# Mutating an antibody Fv against a BACON domain-containing protein

The target, from a BACON domain-containing protein of Bacteroidota: MITCLLFGVIAQANVNLRYYNKDSKTHKFEVKIAGSTKTVEFGSSRTASVTIQGGSEKAEIKTDCGWITVTNNSKIEIKDGCIVIK

The starting Fv: VH: QVQLVQSGAEVKKPGSSVKVSCKASGYSFDDYTISWVRQAPGQGLEYLGIIIIFMDFKNYNEKFKGRVTITADKSTSTAYMELSSLRSEDTAVYYCARQQIETEENPNNEYVWGQGTMVTVSS VL: DVVMTQSPLSLPVTLGQPASISCRSSQSLLGSNGRNQLYWFQQRPGQSPRRLIYEASNRDSGVPDRFSGSGSGTDFTLKISRVEAEDVGVYYCMQQLTLDQTFGQGTKLEIK

A model of the two together, with the target as the first chain:
Amino acid sequence: MITCLLFGVIAQANVNLRYYNKDSKTHKFEVKIAGSTKTVEFGSSRTASVTIQGGSEKAEIKTDCGWITVTNNSKIEIKDGCIVIK
Amino acid sequence: QVQLVQSGAEVKKPGSSVKVSCKASGYSFDDYTISWVRQAPGQGLEYLGIIIIFMDFKNYNEKFKGRVTITADKSTSTAYMELSSLRSEDTAVYYCARQQIETEENPNNEYVWGQGTMVTVSS
Amino acid sequence: DVVMTQSPLSLPVTLGQPASISCRSSQSLLGSNGRNQLYWFQQRPGQSPRRLIYEASNRDSGVPDRFSGSGSGTDFTLKISRVEAEDVGVYYCMQQLTLDQTFGQGTKLEIK
């Protein structure tokens, strides 16, 4: 079997996050992805996944502790309005 | 349809430990939480703890903190609950239950229970 | 800690008649997103529990529409519009505001 490496193919990129929001408060964070800004909601006391669409495998999230960079398939914990990447 | 399969019944002496397994099949194990709940004979349901598989995060009922240990093995899609320093009042059926994490497409998921494991603690 | 209180604890019902089970919590189960973190489970004799109602009022798939949940905040009710023989068992409410779960004492439904 021949494995073909597709040179120059750029995967349709989004940032999928699996998260646990340990706070009792739903967080709506500002997110920058590929030059665009949007708001993404992280439901209170929830274990969930969310997809940040925008044509990039990186995004920046503005938390109460400042900006943090996340990548596709990051696993995050949200506590006290801040994000820890696991 | 899809089931959680638990290990078989156990008879234990006071002071010993028991480890109950809960094997999930037909799922993406990493996207689940697994809870442990017990039921003493003729009694109600009592929560022991939960594991969020994808981040290996455990939360325990404070009543059992220090005696209960919950773990998971992703390679076998199996969760474990170990209860130490067993007493006669720990005699119960031990259940595992799983819930898939939420997604935008599926904001509510089934809550699936295993068949239960009888643990009897007697001298 | 959240305390969950069910009433009645024993509920004998005539076949075909309605049944109602109350569940109260010591604190509000209404999340900041407007969803109540209250769940109802049925345990038939000799079986594992199964979830009937999620978030106070939503039936799980495959649950007959004779089951309905209502309430918000601290007071919740499970109703069965017409009890059938297969409804015999113990019914539990459960809260999960966080990862911690607290069950009510259970309500044993019997046919008289």
């Amino acid at each position: 079997m021949i494995t073909c490496l597709l040179f120059g193919v750029i995967a349709q990129a989004n940032v999928n996050l699996r998260y646990y929001n340990k706070d009792s408060k739903t967080h709506k964070f500002e997110v920058k992805i590929a030059g665009s800004t949007k708001t993404v909601e992280f439901g209170s006391s929830r274990t969930a996944s969310v997809t940040i669409q925008g044509g990039s495998e990186k995004a920046e999230i503005k938390t109460d502790c400042g900006w943090i960079t996340v990548t596709n398939n990051s696993k995050i914990e949200i506590k006290d309005g801040c994000i820890v990447i696991k | 349809q899809v089931q959680l399969v638990q290990s078989g019944a156990e008879v234990k002496k006071p002071g010993s430990s028991v480890k109950v397994s809960c094997k999930a099949s037909g799922y993406s194990f990493d996207d689940y939480t697994i809870s442990w709940v017990r039921q003493a004979p003729g009694q109600g349901l009592e929560y022991l703890g939960i594991i969020i598989i994808f981040m290996d995060f455990k939360n325990y009922n404070e009543k059992f903190k220090g005696r209960v240990t919950i773990t998971a093995d992703k390679s076998t899609s199996t969760a474990y609950m170990e209860l130490s320093s067993l007493r006669s009042e720990d005699t119960a059926v031990y259940y595992c239950a799983r819930q898939q994490i939420e997604t935008e497409e599926n904001p509510n998921n089934e809550y699936v229970w295993g068949q239960g494991t009888m643990v009897t603690v007697s001298s | 800690d959240v305390v969950m209180t069910q009433s009645p604890l024993s509920l004998p019902v005539t076949l075909g008649q309605p049944a109602s089970i109350s569940c109260r919590s010591s604190q509000s189960l209404l999340g900041s997103n407007g969803r109540n973190q209250l769940y109802w489970f049925q345990q038939r004799p000799g079986q594992s529990p199964r979830r009937l109602i999620y978030e106070a009022s939503n039936r799980d798939s495959g649950v007959p529409d004779r089951f309905s949940g209502s309430g918000s905040g601290t007071d919740f009710t499970l109703k069965i519009s017409r009890v059938e023989a297969e409804d015999v068992g113990v019914y539990y409410c459960m809260q999960q505001l966080t990862l911690d779960q607290t069950f009510g004492q259970g309500t044993k439904l019997e046919i008289k």

The site is mostly strand. It includes the target stretch from Ser44 to Thr51, the aromatic Tyr20, and the basic residues Arg18, Lys22, Arg46, Lys75 and Lys86. In the starting design, CDR-H2 covers the area around target Tyr20, CDR-H3 pairs its backbone with target Thr47 and Ser49, and the VL loops reach target Tyr20, Thr26 and Ser44 to Arg46.

All structures and binding changes here are computed, and none is confirmed by measurement. Binder residues are marked VH or VL, and numbering is sequential along each chain. Each mutant is made from, and compared with, the best design so far, called the incumbent.

## VH Ile52Tyr and VH Glu104Arg

Do VH Ile52Tyr and VH Glu104Arg impair binding? Yes, predicted binding is severely impaired, and the starting design stays.

VH Ile52 in CDR-H2 rests against target Tyr20, while VH Glu104 in CDR-H3 only grazes target Ser49 to Thr51. The mutant cannot be placed reliably on the target, so contacts cannot show which mutation is responsible.

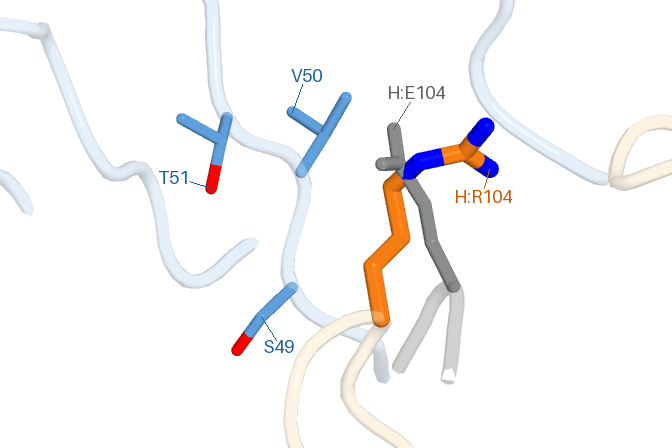
VH Glu104Arg near target Ser49, Val50 and Thr51, with the old side chain gray, the new one orange and target residues blue. Only one of the repeated predictions is pictured each time, with dashes for its possible hydrogen bonds; the discussion ignores those that don't recur across predictions.

## VL Asn33Asp and VL Thr98Asp

Do VL Asn33Asp and VL Thr98Asp make a better or a worse binder? A far better one, by prediction, and it becomes the incumbent.

Both original residues make only marginal contact. Now VL Asp33 in CDR-L1 forms a salt bridge with target Arg46, and VL Asp98 in CDR-L3 hydrogen-bonds to target Tyr20 while lying against it and Ser45. VH Ile52 also gains contact with target Thr47. Carboxylates suit both an arginine and a tyrosine hydroxyl, so either mutation may contribute.

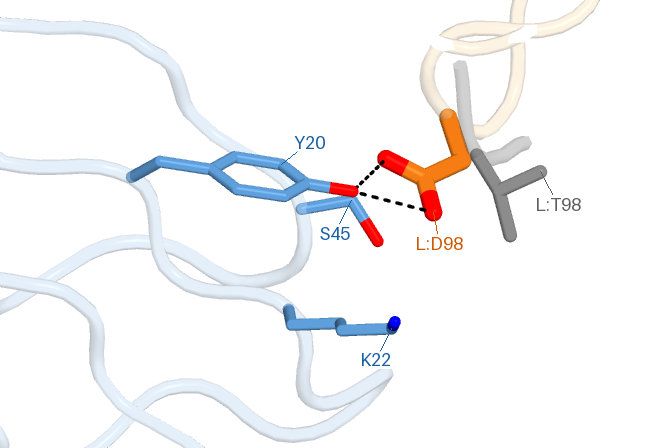
VL Thr98Asp with target Tyr20, Lys22 and Ser45.

## VH Ile101Tyr and VL Ser32Leu

Does pairing VH Ile101Tyr with VL Ser32Leu help, hurt or do neither? It is predicted to hurt badly, and both are dropped.

VH Tyr101 in CDR-H3 meets target Arg18, Thr47 and Ala48, as isoleucine does, but VL Leu32 lacks the hydroxyl that bonds to target Thr26. VH Phe54 loses target Arg18, Thr47 and a backbone hydrogen bond to Lys75. Its new contact with target Lys86, and salt bridges from VH Asp30 and Asp31 to target Lys75, apparently cannot compensate.

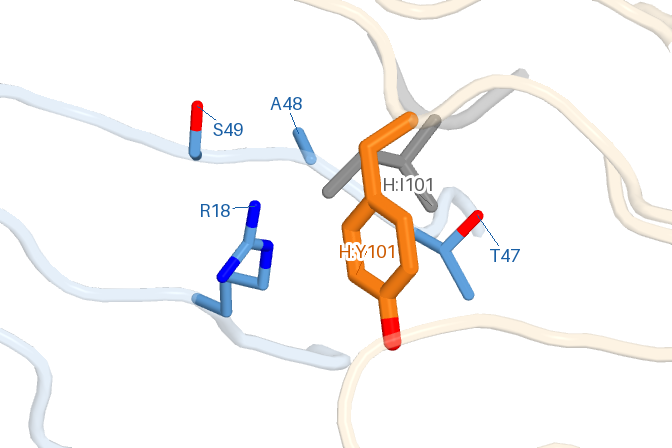
VH Ile101Tyr with target Arg18, Thr47, Ala48 and Ser49.

## VH Ile101Tyr alone

Would VH Ile101Tyr alone make the binder better? Probably not; predicted binding is far worse, and the incumbent stands.

Here the tyrosine keeps target Thr47 and Ala48 but loses Arg18. VH Glu102 loses its backbone pairing with target Thr47, and VH Phe54 again gives up target Thr47 and its bond to Lys75. This mutation is enough to do the damage, perhaps because the large ring displaces its neighbors.

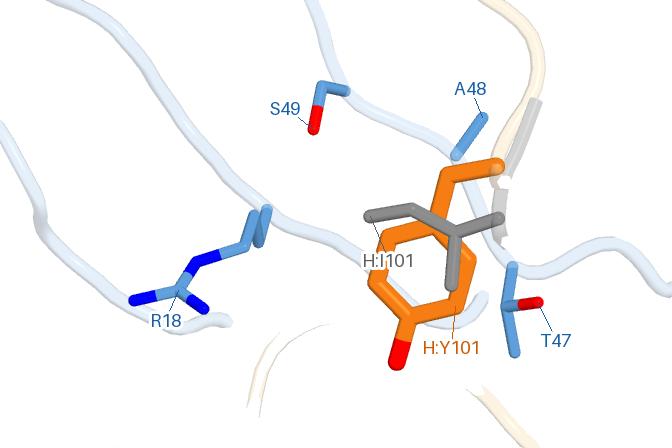
The single mutation VH Ile101Tyr with target Arg18 and Thr47 to Ser49.

## VH Glu104Ile and VL Asp98Asn

Are VH Glu104Ile and VL Asp98Asn together positive, negative or null for affinity? Strongly negative, the prediction says, so neither is kept.

Each removes a negative charge, one at the fringe near target Ser49 to Thr51, the other at the hydrogen bond to target Tyr20. No trustworthy complex emerges, leaving the cause unresolved.

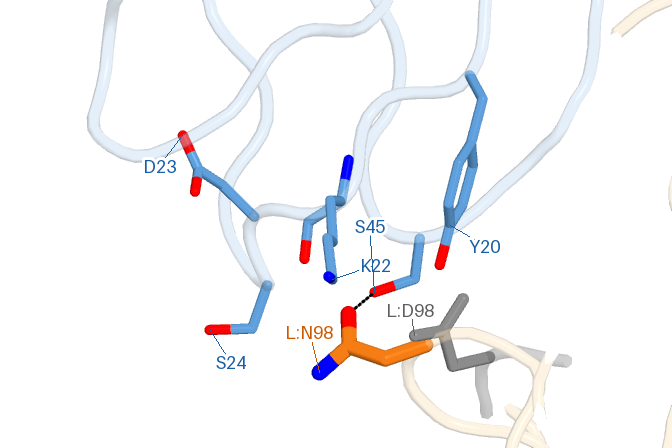
VL Asp98Asn with target Tyr20, Lys22, Asp23, Ser24 and Ser45.

## VL Gly31Lys

Does VL Gly31Lys impair binding? No, it improves predicted binding and is carried forward.

This CDR-L1 glycine has no lasting contact, whereas lysine lies against target Ser44 and hydrogen-bonds to it. Elsewhere, target Lys75 gains a salt bridge from VH Asp30 and loses its backbone hydrogen bond from VH Phe54. The benefit plausibly comes from a long polar side chain reaching a hydroxyl that glycine cannot.

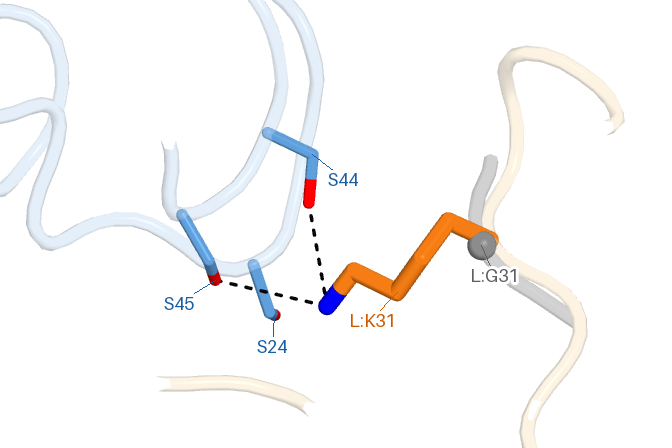
VL Gly31Lys with target Ser24, Ser44 and Ser45.

## VL Lys31Leu and VL Asp98Asn

Is the binder better or worse with VL Lys31Leu and VL Asp98Asn? Much worse, as computed, and the incumbent remains.

VL Leu31 cannot keep lysine's hydrogen bond to target Ser44, VL Asn98 loses the one to target Tyr20, and both now merely brush the surface. VL Gln37 also loses its bond to target Arg46. An amide is a weaker acceptor than a carboxylate, which could explain both VL Asp98Asn mutants, though neither isolates that mutation.

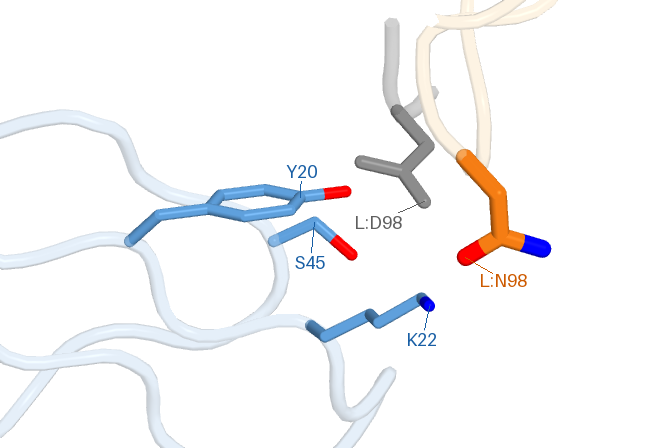
VL Asp98Asn with target Tyr20, Lys22 and Ser45.

## VH Phe57Leu and VL Ser32Thr

Are VH Phe57Leu and VL Ser32Thr helpful, harmful or neutral? About neutral in prediction, so the incumbent is unchanged.

In CDR-H2, VH Leu57 keeps phenylalanine's contact with target Tyr20 but not Lys22. VL Thr32, like serine in this comparison, only skims target Thr26. A smaller hydrophobic residue seems adequate at VH position 57.

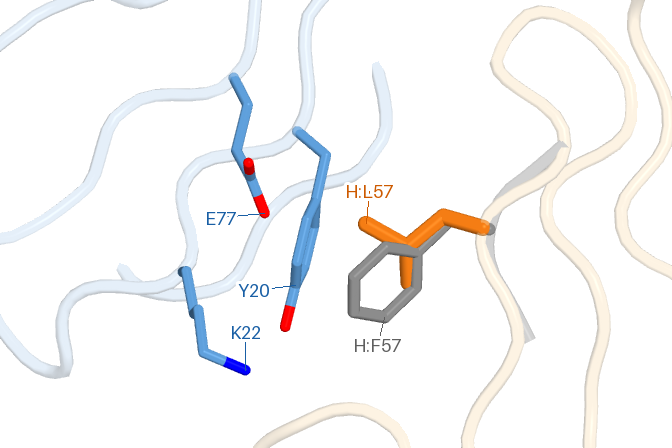
VH Phe57Leu with target Tyr20, Lys22 and Glu77.

## VH Met55Trp

Would VH Met55Trp improve the binder? Probably not; it is predicted to be far worse and is set aside.

The flexible CDR-H2 methionine fits against target Tyr20, Glu77 and Lys86. A rigid indole may be too bulky there, although the mutant gives no dependable structure in which to check this.

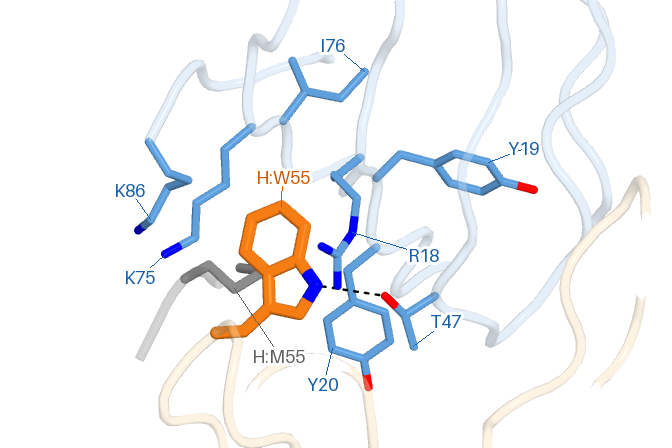
VH Met55Trp with target residues including Tyr20, Lys75 and Lys86.

## VH Ile101Met

Is VH Ile101Met positive, negative or null for affinity? The expected effect is strongly negative, so isoleucine stays.

Methionine touches the same target Arg18, Thr47 and Ala48, and VH Asp30 even gains a salt bridge to target Arg18, so the contacts do not explain the loss. Taken with the tyrosine result, it suggests a need for isoleucine's compact, branched shape.

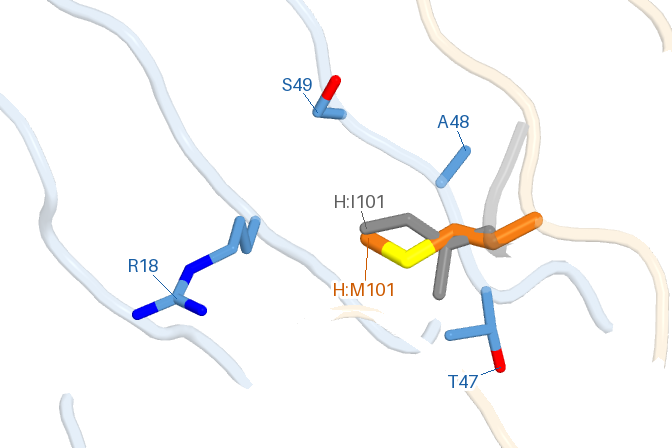
VH Ile101Met with target Arg18, Thr47, Ala48 and Ser49.

## VH Ile52Val and VL Leu97Tyr

Do VH Ile52Val and VL Leu97Tyr impair binding? Yes, modelled binding is weaker, and neither is adopted.

The shorter VH Val52 retains target Thr47 but loses Tyr20, while VL Tyr97, like leucine, hardly reaches target Ser45. VL Lys31 gains a bond to the backbone of target Ser44, but VH Phe54 leaves target Thr47 and VL Gln37 releases target Arg46. Looser CDR-H2 packing is a plausible cause, though the tyrosine may share the blame.

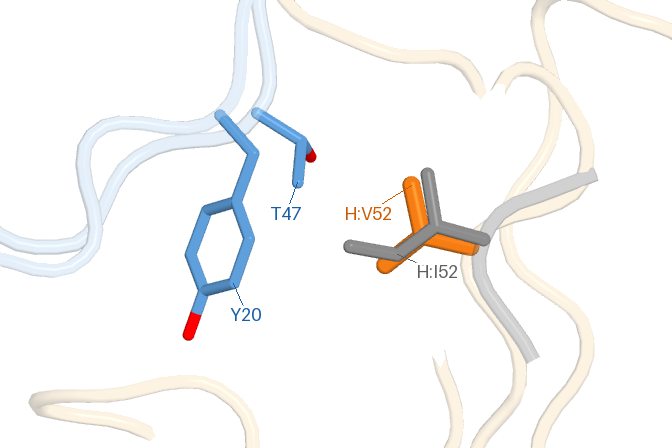
VH Ile52Val with target Tyr20 and Thr47.

## VL Leu99Phe

Does VL Leu99Phe give a better or a worse binder? A far worse one is predicted, and leucine is retained.

Either side chain sits against target Tyr20. With phenylalanine, however, neighboring VL Asp98 loses its hydrogen bond to that tyrosine and its contact with target Ser45, and VL Gln37 loses its bond to target Arg46. The extra bulk probably unsettles CDR-L3.

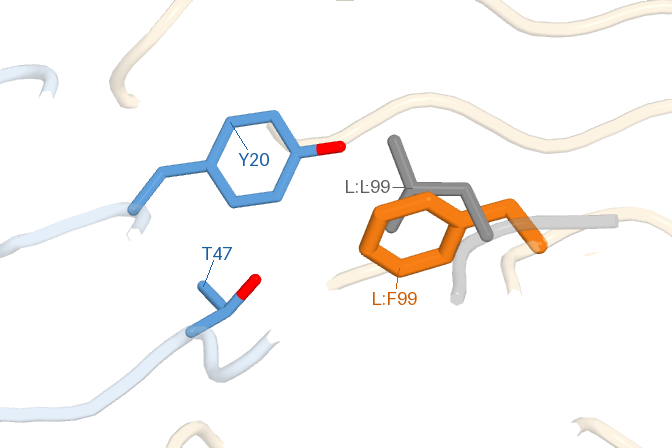
VL Leu99Phe with target Tyr20 and Thr47.

## VL Leu99Val

Does VL Leu99Val help, hurt or make no difference? It makes little computed difference, and the incumbent holds.

Valine preserves the contact with target Tyr20 and leaves the surrounding bonds intact. This position appears to tolerate a smaller side chain more readily than a larger one.

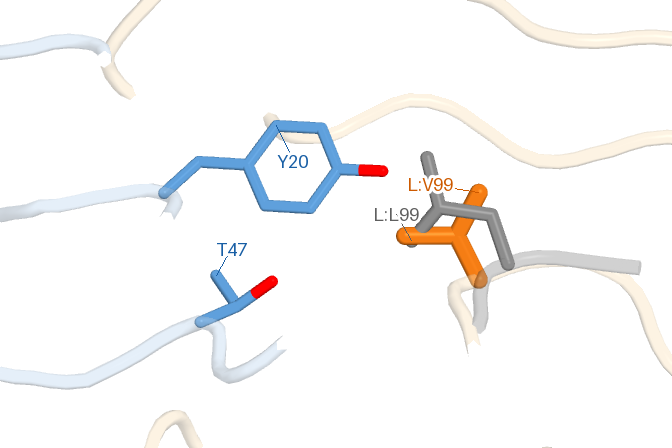
VL Leu99Val with target Tyr20 and Thr47.

## VH Phe54Met and VH Thr103Ile

Would VH Phe54Met with VH Thr103Ile make the binder better? Probably not; the prediction is far worse, and both are discarded.

VH Phe54 nestles among target Arg18, Tyr19, Thr47 and Lys75, whereas VH Thr103 scarcely meets target Ser49. Losing the ring is therefore the likelier cause, but the mutations come together and the mutant has no reliable placement.

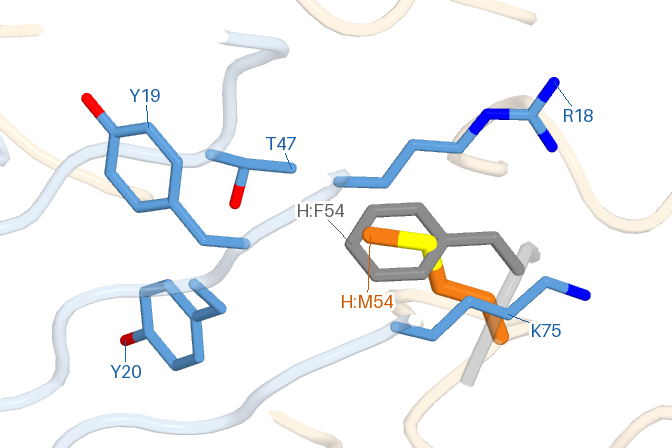
VH Phe54Met with target Arg18, Tyr19, Tyr20, Thr47 and Lys75.

## VH Met55Leu and VH Phe57Tyr

Are VH Met55Leu and VH Phe57Tyr positive, negative or null for affinity? Positive, by prediction, and both join the incumbent.

VH Leu55 keeps target Lys86 and exchanges Tyr20 and Glu77 for Lys75. VH Tyr57 keeps its ring against target Tyr20 and Lys22, reaches Glu77, and adds a hydrogen bond to Lys22. A hydroxyl plausibly suits this charged patch, but the gain belongs to the pair.

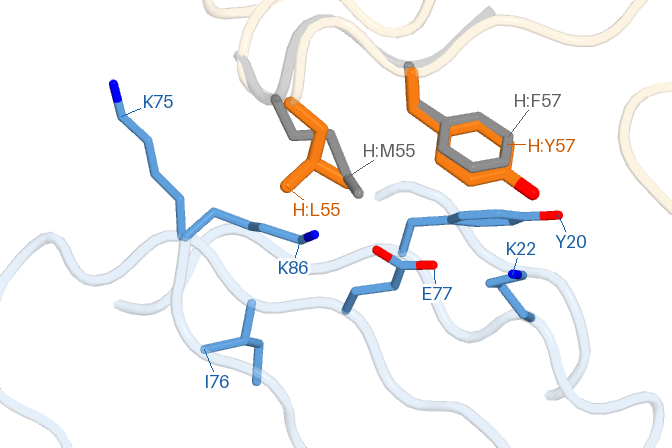
VH Met55Leu and VH Phe57Tyr with target Tyr20, Lys22, Lys75, Glu77 and Lys86.

## VH Thr33Leu and VL Ser32Asp

Do VH Thr33Leu and VL Ser32Asp impair binding? No, predicted binding improves, and both are kept.

In CDR-H1, VH Leu33 settles against target Thr47, which threonine only grazes. VL Asp32 keeps serine's hydrogen bond to target Thr26, adds one to its backbone and packs more closely. VH Leu55 also picks up target Glu77. Better filling, added hydrogen bonding or both could account for the gain.

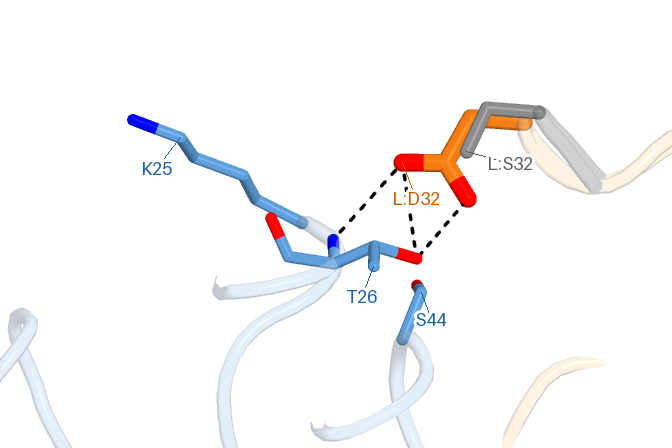
VL Ser32Asp with target Lys25, Thr26 and Ser44.

## What this target wants from a binder

The best design overall: VH: QVQLVQSGAEVKKPGSSVKVSCKASGYSFDDYLISWVRQAPGQGLEYLGIIIIFLDYKNYNEKFKGRVTITADKSTSTAYMELSSLRSEDTAVYYCARQQIETEENPNNEYVWGQGTMVTVSS VL: DVVMTQSPLSLPVTLGQPASISCRSSQSLLKDDGRNQLYWFQQRPGQSPRRLIYEASNRDSGVPDRFSGSGSGTDFTLKISRVEAEDVGVYYCMQQLDLDQTFGQGTKLEIK

It carries VH Thr33Leu, Met55Leu and Phe57Tyr, with VL Gly31Lys, Ser32Asp, Asn33Asp and Thr98Asp. Its interface is modelled with confidence, and its predicted binding is far better than the starting design's.

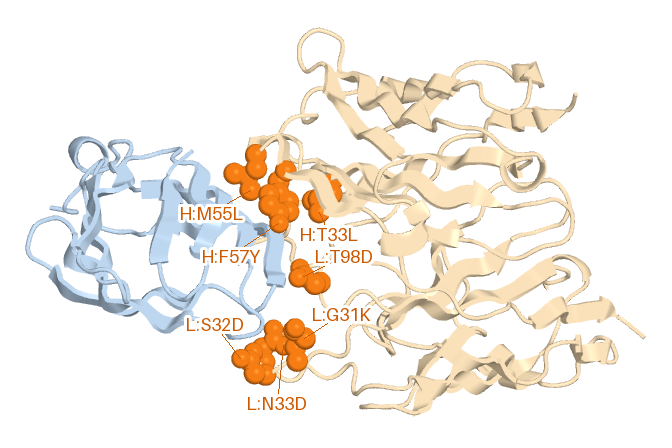
The final complex, with the target pale blue, the binder pale orange and side chains that differ from the start as orange spheres.

On VH, the predictions favor closely fitted hydrophobic side chains over target Arg18, Tyr20 and Thr47: isoleucine at position 101 and, on evidence from paired mutations, Leu33, Ile52 and Phe54. VH Leu55 and Tyr57 together suit the patch around target Lys22, Glu77 and Lys86. VH Glu102, never varied, pairs with the target strand and forms a salt bridge with Arg46.

On VL, they favor polar partners: Lys31 for target Ser44 and, again from paired mutations, aspartates at positions 32, 33 and 98 for target Thr26, Arg46 and Tyr20 respectively. VL position 99 accepts leucine or valine.

They disfavor tryptophan at VH 55, tyrosine or methionine at VH 101, phenylalanine at VL 99, and combinations that remove the VL hydrogen bonds. Larger side chains tend to fare poorly where packing is already established, even when they keep the old contacts.